Designing an antibody against an AbrB/MazE/SpoVT family protein

The target is an AbrB/MazE/SpoVT family DNA-binding domain-containing protein from Euryarchaeota, or possibly one domain of it. Its binding site spans strands, loops and part of a helix, and mixes charged, polar and hydrophobic side chains.

Target sequence: MEKQLKVRKNSTVEDGAVRLSTKLLEELGISAGDMIEVVNSHISKKMRVEELDWMSKKEIELNENEIKNLETKEKAYLTIRL

Starting antibody Fv: VH: QVQLKESGPGLVAPSQSLSITCTVSGFSLSSYSINWVRQPPGKGLEWLGMIYSSGNTYYNSALKSRLSISKDNSKSQVFLKMNSLHTDDTARYYCARYGADGKLYWGQGTTLTVSS VL: DIQMTQSPASLSASVGETVTITCRASGNIEDYLAWYQQKQGKSPQLLVYYASKLADGVPSRFSGSGSGTQYSLKINSLQPEDFGSYYCQHLDYKSRTFGGGTKLEIK

Predicted starting complex, target first:
């Protein structure tokens, strides 16, 4: 299962992690702490899920280091795979 | 239809414990977090703590030693317990469900009076 | 723990005026901020989240702005139904401090 999500930078997200809404986690059948595959066209990385209850289910948050590692940018799209 | 309703004892003596129940309907506690907020009469809002769908809990650090939040998913209930009550714990107590995309649901709140 | 300093504590304004309420955070909160309106005797209602995103059904005369440690709620063309109390809240993953509130009264 794949989902495209819009990148938002947030420095409070830990290295190696992405932040997703609790609503999206429920729809995907995953939990905070799970590892998921995060993909930008030619790069794939397994990343730990952090949760946030009020966050948009259309967004994925990560810190600047991970944005650089995935060669993406704010408002671009990333794919998550289970 | 999403609803949250708080129920509690109304009046409690100082040094005793508070137990308030938030009963929810229209959604599953296995899918949503619940926050607790209080408001003393004529004063501002104070966040008390929360429980995530996972069961993870977090508390206002100033009150952490006196608070406990738990839930029973099968009963659609979230419980707030507060020990060692003072008269300044007199307030209206709310539970709230935060949601994605700008959605937020509050209960109507229940009043606790701490008085001898 | 992040402290939220909200100002002013009270504000009087006339219908049609524009008002601004501010919150200062004791550290960078990365736009993790919400604004609420509370009418007398009612539960709070969400106006803005993510510092600048308008909640569903909120009139466009409300707007949120700011970044880092400084955030504002602006109400253009104040209407009679806008009086009441306003609160900001830091909405961190595990800590959610409210500002002290602003009582908005109509002259």
């Amino acid at each position: 299962m794949e989902k495209q999500l819009k990148v938002r930078k947030n420095s409070t997200v830990e290295d190696g992690a992405v932040r997703l809404s609790t609503k999206l986690l429920e729809e995907l059948g995953i939990s905070a702490g799970d590892m998921i595959e995060v993909v930008n066209s030619h790069i794939s990385k397994k990343m730990r899920v952090e949760e946030l209850d009020w966050m948009s289910k259309k967004e994925i948050e990560l810190n600047e280091n991970e944005i650089k590692n995935l060669e993406t940018k704010e408002k671009a799209y990333l794919t998550i795979r289970l | 239809q999403v609803q949250l309703k708080e129920s509690g004892p109304g009046l409690v003596a100082p040094s005793q414990s508070l137990s308030i129940t938030c009963t929810v309907s229209g959604f599953s506690l296995s899918s949503y977090s619940i926050n607790w907020v209080r408001q003393p009469p004529g004063k501002g809002l104070e966040w008390l703590g929360m429980i995530y769908s996972s069961g993870n809990t977090y508390y206002n650090s100033a009150l952490k030693s006196r608070l406990s939040i738990s839930k029973d998913n099968s009963k659609s209930q979230v419980f707030l317990k507060m020990n060692s009550l003072h008269t300044d714990d007199t307030a209206r107590y709310y539970c709230a469900r935060y949601g994605a995309d700008g959605k937020l649901y509050w209960g109507q709140g229940t009043t606790l009076t701490v008085s001898s | 723990d992040i402290q939220m300093t909200q100002s002013p504590a009270s504000l009087s304004a006339s219908v049609g005026e524009t008002v601004t309420i501010t919150c200062r955070a004791s550290g960078n909160i990365e736009d993790y901020l919400a604004w609420y309106q509370q009418k007398q005797g009612k539960s709070p209602q969400l106006l803005v989240y993510y510092a600048s995103k308008l909640a569903d059904g909120v009139p466009s005369r409300f707007s949120g702005s700011g970044s880092g440690t400084q955030y504002s709620l602006k109400i253009n063309s104040l209407q009679p139904e806008d009086f009441g109390s306003y609160y900001c809240q830091h909405l961190d993953y595990k800590s959610r401090t409210f500002g002290g509130g602003t009582k908005l009264e109509i002259k």

None of these binders has been made or tested, so all structures and binding effects are predictions. Numbering runs sequentially along each chain, without an antibody numbering scheme. Binder residues are marked heavy or light, and all others belong to the target. Each step starts from the baseline, the best design so far, and is compared with it.

Step 1. Problem: Does heavy Y52V/light R96I make the antibody bind better? Solution: No, predicted binding is far worse. In the baseline, heavy Y52 in CDR-H2 rests against T22, E51 and L52, while light R96 in CDR-L3 forms a salt bridge with D53. The variant cannot be placed reliably on the target. Losing both the ring and the charge is a plausible cause, but their effects cannot be separated.

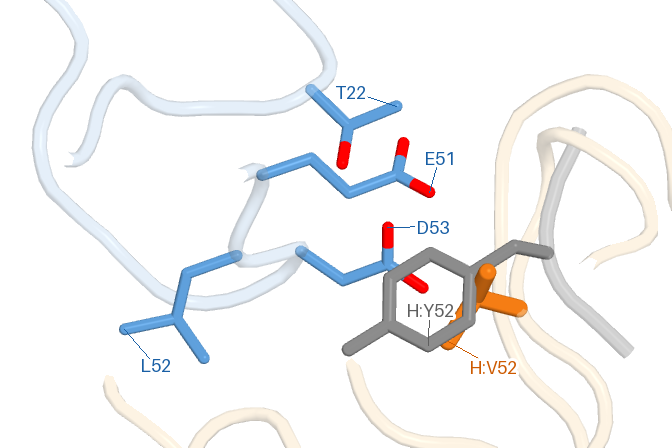
Heavy Y52V is shown with the old side chain gray, the new one orange, and target T22, E51, L52 and D53 blue. The close-ups each come from a single predicted structure, whose polar contacts are dashed; the discussion ignores those that don't recur across predictions.

Step 2. Problem: Would heavy Y52S/light Y32W be a gain or a loss for binding? Solution: A large predicted loss. Light Y32 in CDR-L1 hydrogen-bonds to N10, R19 and E61 and lies against L52 and W54. Tryptophan is bulkier and lacks its hydroxyl, while serine removes the heavy Y52 ring. No dependable bound arrangement emerges, so neither replacement can be singled out.

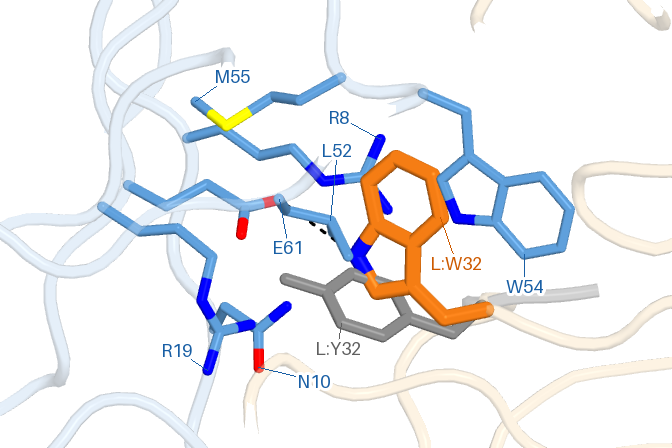
Light Y32W is shown among target N10, R19, L52, W54 and E61.

Step 3. Problem: Would light Y93L disrupt binding? Solution: No, it is predicted to enhance binding. The CDR-L3 tyrosine only grazes E51 and L52, whereas leucine settles against R19 and L52. Its smaller, branched side chain probably fits better beside the target's leucine and the hydrocarbon stem of the arginine. Light L93 enters the baseline.

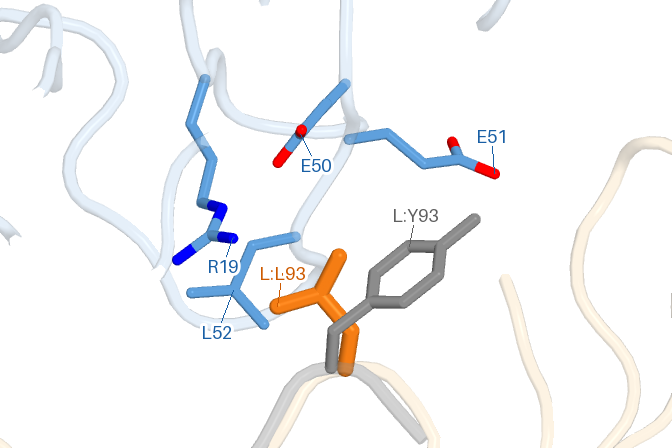
Light Y93L is shown beside target R19, E50, E51 and L52.

Step 4. Problem: Weaker or stronger: the binder with light R96K? Solution: Neither, as predicted binding is about the same. Lysine keeps the salt bridge to D53, suggesting that positive charge matters more here than arginine's particular shape. Other contacts shift, with heavy Y52 reaching D53 and heavy Y98 leaving W54. The baseline keeps arginine.

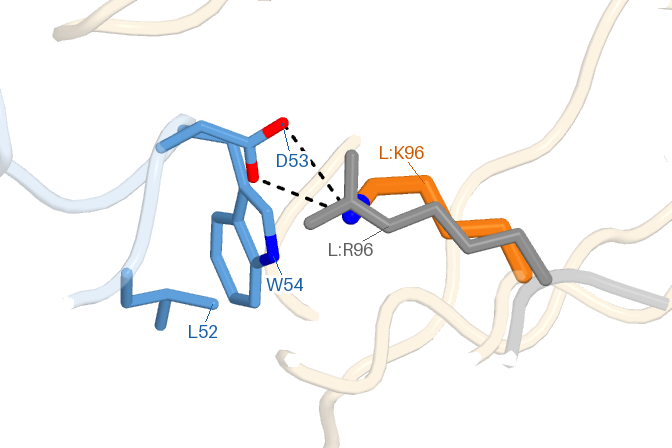
Light R96K is shown near target L52, D53 and W54.

Step 5. Problem: Does light Y50T improve binding? Solution: No, the modelled antibody binds worse. This CDR-L2 tyrosine lies against R8 and W54 and hydrogen-bonds to E61, but threonine hardly reaches R8 and W54. Although it also carries a hydroxyl, it is probably too short to stand in for the ring. Tyrosine stays.

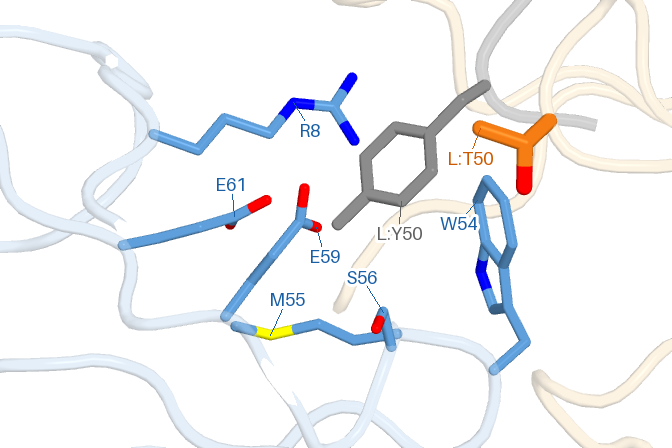
Light Y50T is shown with target R8, W54 and E61.

Step 6. Problem: Is heavy D101L/light E30N a gain or a loss? Solution: A large computed loss. Heavy D101 in CDR-H3 hydrogen-bonds to S56 and, backbone to backbone, to W54, whereas leucine makes no lasting contact. Light E30 in CDR-L1 bonds to the side chain and backbone of S11, whereas asparagine offers only a bond from its own backbone to R8. Both replacements remove a carboxylate that accepts hydrogen bonds, and either could be costly.

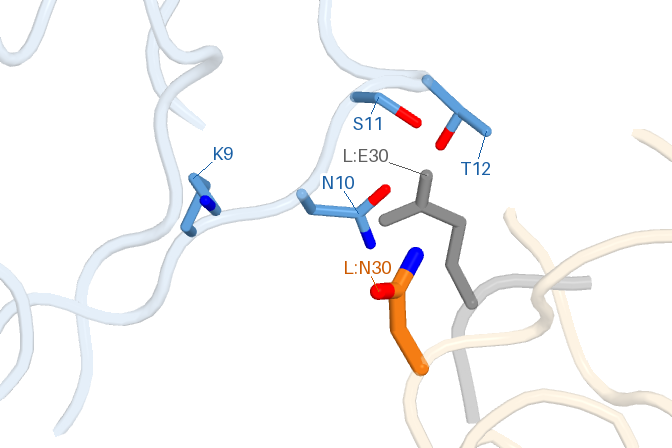
Light E30N is shown beside target K9, N10, S11 and T12.

Step 7. Problem: Would light E30T disrupt binding? Solution: Yes, predicted binding falls. The S11 hydrogen bonds again give way to a bond between the binder's backbone and R8, and light Y50 loses its bond to E61. Glutamate's reach and charge appear to suit this target loop better than a short, neutral side chain. The baseline stands.

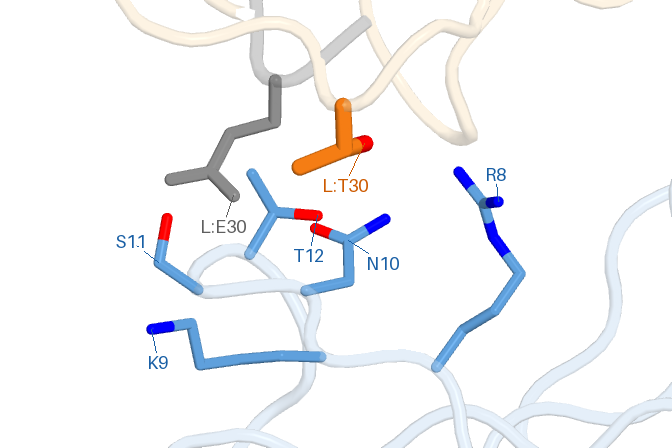
Light E30T is shown along target R8 through T12.

Step 8. Problem: Weaker or stronger: the binder with light L93Q? Solution: Much stronger, by prediction. Glutamine preserves leucine's packing against R19 and L52 and adds a hydrogen bond to the E51 backbone. A slender stem with an amide tip probably serves both the nonpolar and polar parts of this spot. Heavy Y52 also gains packing, although some other heavy-chain contacts lapse. Light Q93 is carried forward.

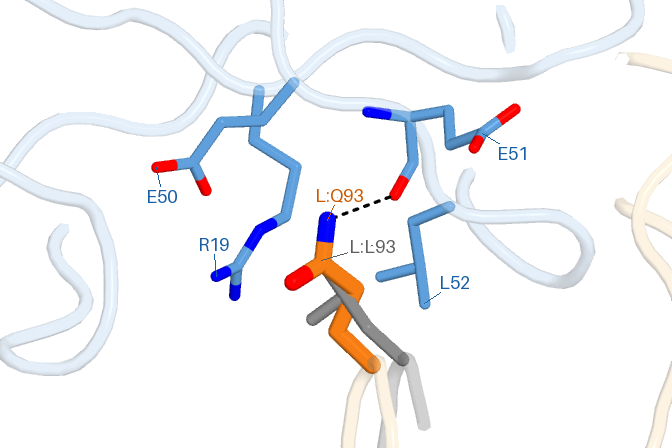
Light L93Q is shown with target R19, E50, E51 and L52.

Step 9. Problem: Does heavy G99D/heavy G102F make the antibody bind better? Solution: Yes, predicted binding goes up. In CDR-H3, heavy G102 has no stable contact, while phenylalanine covers W54, M55 and S56. Heavy position 99 only skims the target as either residue. Heavy A100 gains a backbone bond with D53, though light Y32 gives up some contacts. Burying the hydrophobic patch may explain the gain, but this step does not separate the replacements. Both join the baseline.

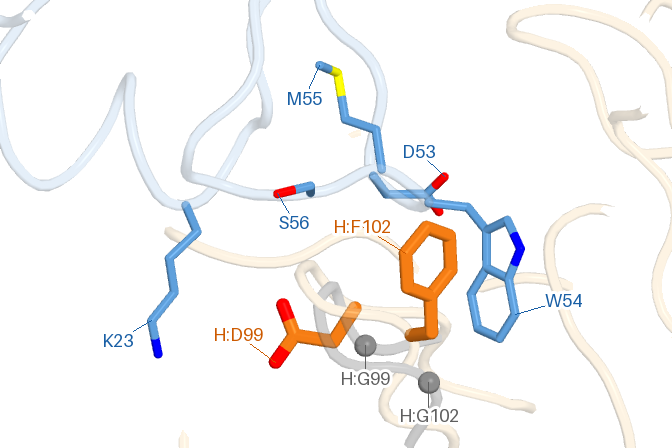
Heavy G99D/heavy G102F is shown with target K23, D53, W54, M55 and S56.

Step 10. Problem: Would light D92L/light R96V be a gain or a loss? Solution: A large loss in modelled binding. Light D92 in CDR-L3 forms a salt bridge with R19 and a hydrogen bond with T12, but leucine merely leans on T12. Valine loses the bridge from light R96 to D53. Leaving both target charges without these partners is a likely cause, and the pair is dropped.

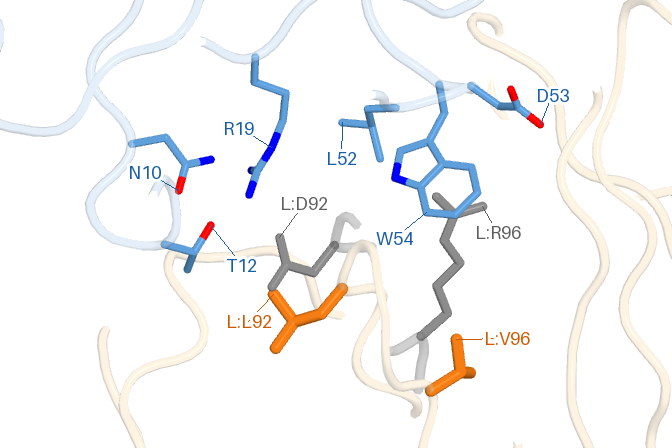
Light D92L/light R96V is shown near target T12, R19 and D53.

Step 11. Problem: Would heavy S54R/light E30V disrupt binding? Solution: Yes, severe disruption is predicted. Heavy S54 in CDR-H2 hydrogen-bonds to E51. Arginine might seem a natural partner for that acid, yet it rests against target S31 instead. Light V30 contacts R8 and N10 but lacks glutamate's S11 bonds and the salt bridge it now makes with K9. Both chains thus lose polar contacts, and either loss may contribute.

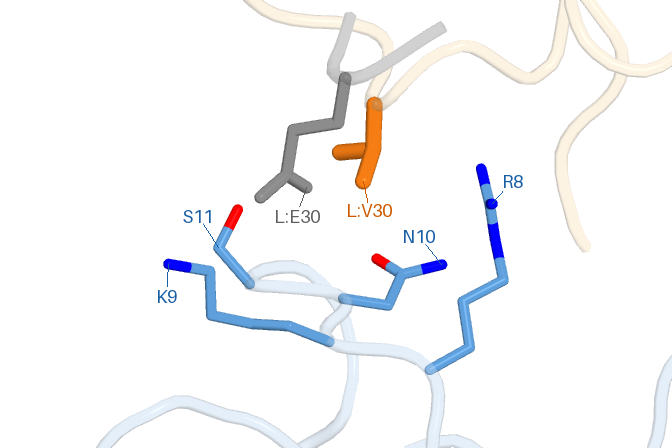
Light E30V is shown beside target R8, K9, N10 and S11.

Step 12. Problem: Weaker or stronger: the binder with heavy Y52L/light Q93Y? Solution: Far weaker, as computed. Heavy L52 retains packing with E51 and D53 but loses the ring's contact with target T22 and L52. Light Y93 lies against T12 and R19 without glutamine's bond to the E51 backbone. Together they probably loosen the hold on the same target strand.

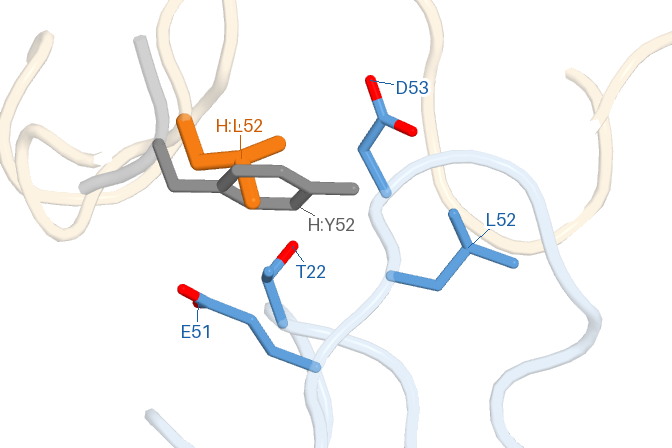
Heavy Y52L is shown with target T22, E51, L52 and D53.

Step 13. Problem: Does heavy Y52N improve binding? Solution: No, it is expected to bind worse. Tyrosine spans T22, E51, L52 and D53, while asparagine just brushes E51. Heavy S53 picks up a bond to E51 as heavy N56 loses one. This single replacement suggests that the site favors a broad ring over a small amide, and tyrosine stays.

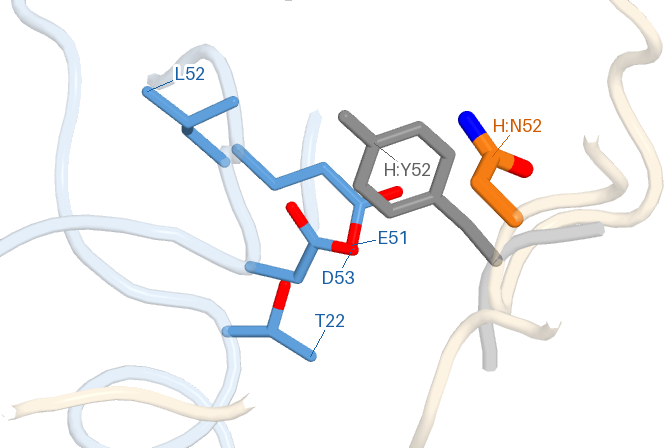
Heavy Y52N is shown near target T22, E51, L52 and D53.

Step 14. Problem: Is light E30V alone a gain or a loss? Solution: A predicted loss. The K9 salt bridge and S11 hydrogen bonds disappear, leaving a bond from the binder's backbone to R8. Threonine and valine both fall short here, which points to a need for glutamate's length, charge or both. The drop is milder than in step 11, suggesting that heavy S54R adds harm there.

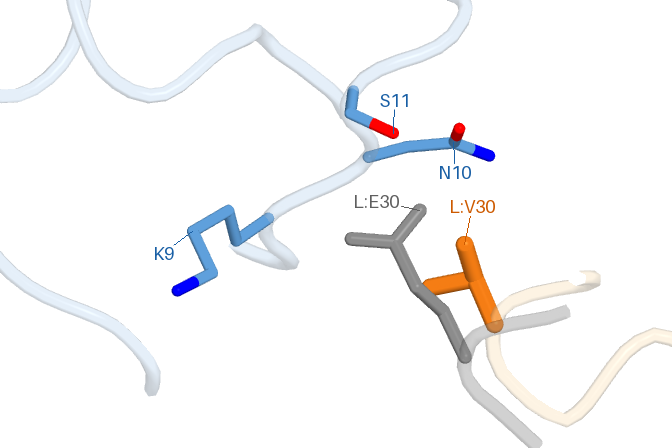
Light E30V is shown with target K9, N10 and S11.

Step 15. Problem: Would light Q93Y alone disrupt binding? Solution: Yes, modelled binding weakens. Tyrosine still meets R19 but loses the bond to the E51 backbone, and neighboring light D92 loses its bond to T12. This supports the inference that glutamine's amide contributes something packing alone cannot. Glutamine stays.

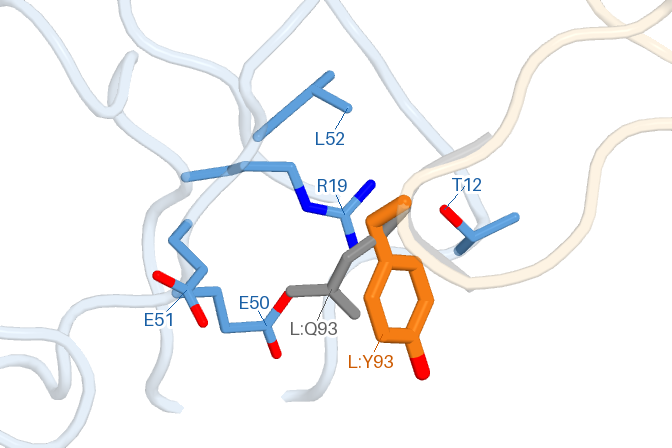
Light Q93Y is shown among target T12, R19, E51 and L52.

Step 16. Problem: Weaker or stronger: the binder with heavy Y52N/light R96V? Solution: Weaker in the prediction. Neither new side chain keeps a persistent contact, so the ring's packing and the D53 salt bridge both go. Heavy S33 also releases D53, while heavy Y32 shifts from K23 toward T22 and E26. The contacts do not clearly explain why this loss is milder than in step 1. The baseline is unchanged.

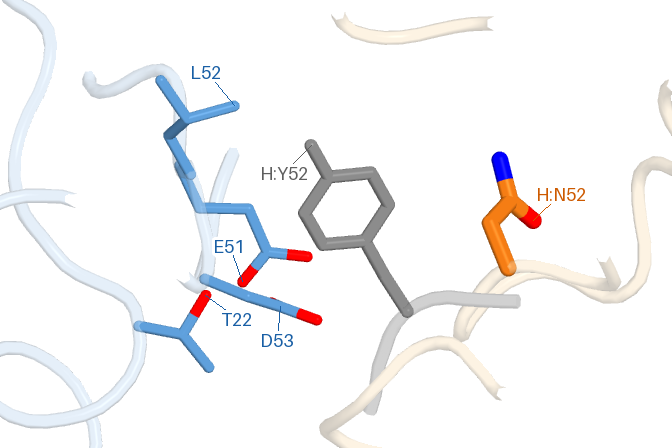
Heavy Y52N is shown beside target T22, E51, L52 and D53.

Step 17. Problem: Does heavy F102T make the antibody bind better? Solution: No, predicted binding is far worse. Threonine holds none of phenylalanine's contacts with W54, M55 and S56. Heavy L104 also leaves W54, and heavy D101 loses a backbone bond with M55. This isolates the importance of the ring in the baseline, where it probably both covers the patch and steadies CDR-H3.

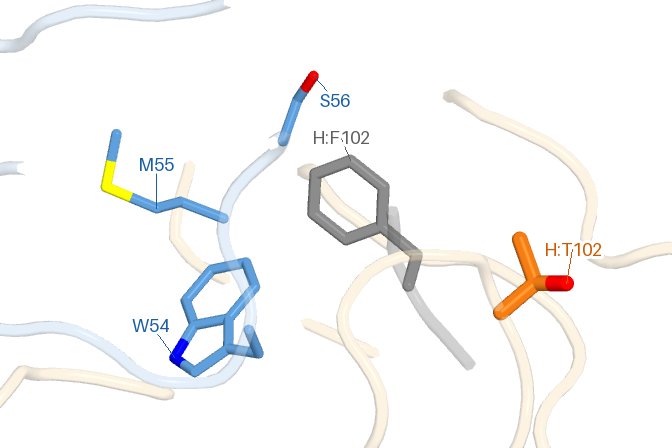
Heavy F102T is shown with target W54, M55 and S56.

Step 18. Problem: Would heavy A100D/heavy F102G be a gain or a loss? Solution: A computed loss. Heavy D100 keeps alanine's packing against K23 and adds a salt bridge to it, but loses the backbone bond with D53. Heavy D99 also bridges to K23, while glycine gives up the ring's contacts with W54, M55 and S56. The new charge pairs or glycine's flexibility may soften the loss relative to step 17. Neither replacement is kept.

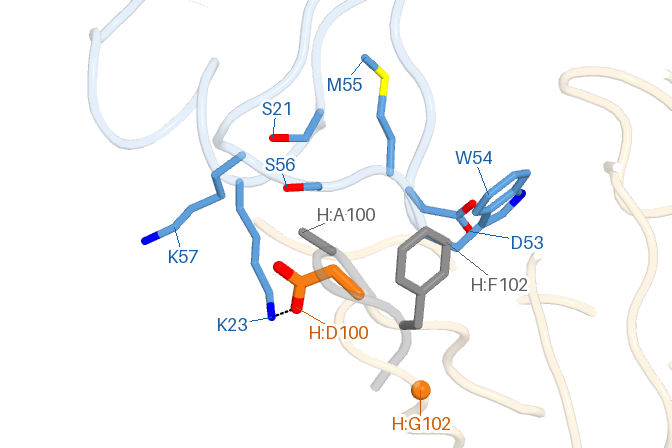
Heavy A100D/heavy F102G is shown near target K23, D53, W54, M55 and S56.

The best design overall comes from step 9. It carries heavy G99D/heavy G102F/light Y93Q and is predicted to bind far better than the starting antibody.

Final sequence: VH: QVQLKESGPGLVAPSQSLSITCTVSGFSLSSYSINWVRQPPGKGLEWLGMIYSSGNTYYNSALKSRLSISKDNSKSQVFLKMNSLHTDDTARYYCARYDADFKLYWGQGTTLTVSS VL: DIQMTQSPASLSASVGETVTITCRASGNIEDYLAWYQQKQGKSPQLLVYYASKLADGVPSRFSGSGSGTQYSLKINSLQPEDFGSYYCQHLDQKSRTFGGGTKLEIK

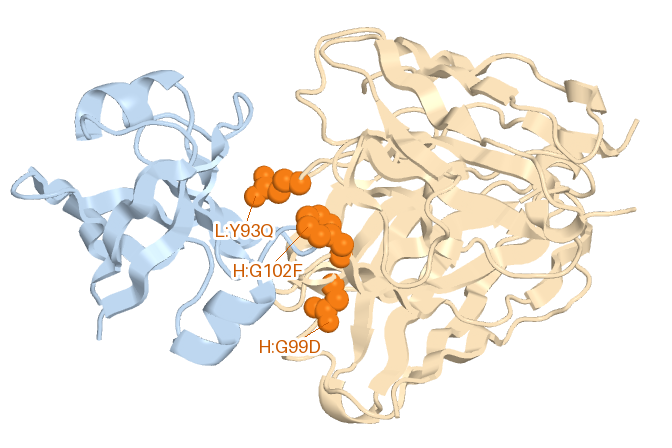
The whole final complex is shown with the target pale blue, the binder pale orange, and the side chains that differ from the start as orange spheres.

Against this target, the predictions favor aromatic cover around the stretch from E51 to S56. That means phenylalanine at heavy 102 over W54 and M55, tyrosine at heavy 52 across T22 and E51 through D53, and tyrosine at light 50 beside nearby R8. Light Y32 and heavy D99 belong to the best design too, but neither is changed alone, so their individual worth is uncertain.

Around those rings, the predictions favor well-matched polar groups. Light 93 does best as glutamine, reaching the E51 backbone, and light 30 as glutamate, facing K9 and S11. Light 96 accepts arginine or lysine opposite D53. Evidence from paired replacements also supports aspartate at light 92 for R19 and serine at heavy 54 for E51. The changes to avoid, by these predictions, are shrinking the rings at heavy 52, heavy 102 and light 50, trading charged partners for neutral side chains, and assuming that a new salt bridge will repay lost aromatic packing.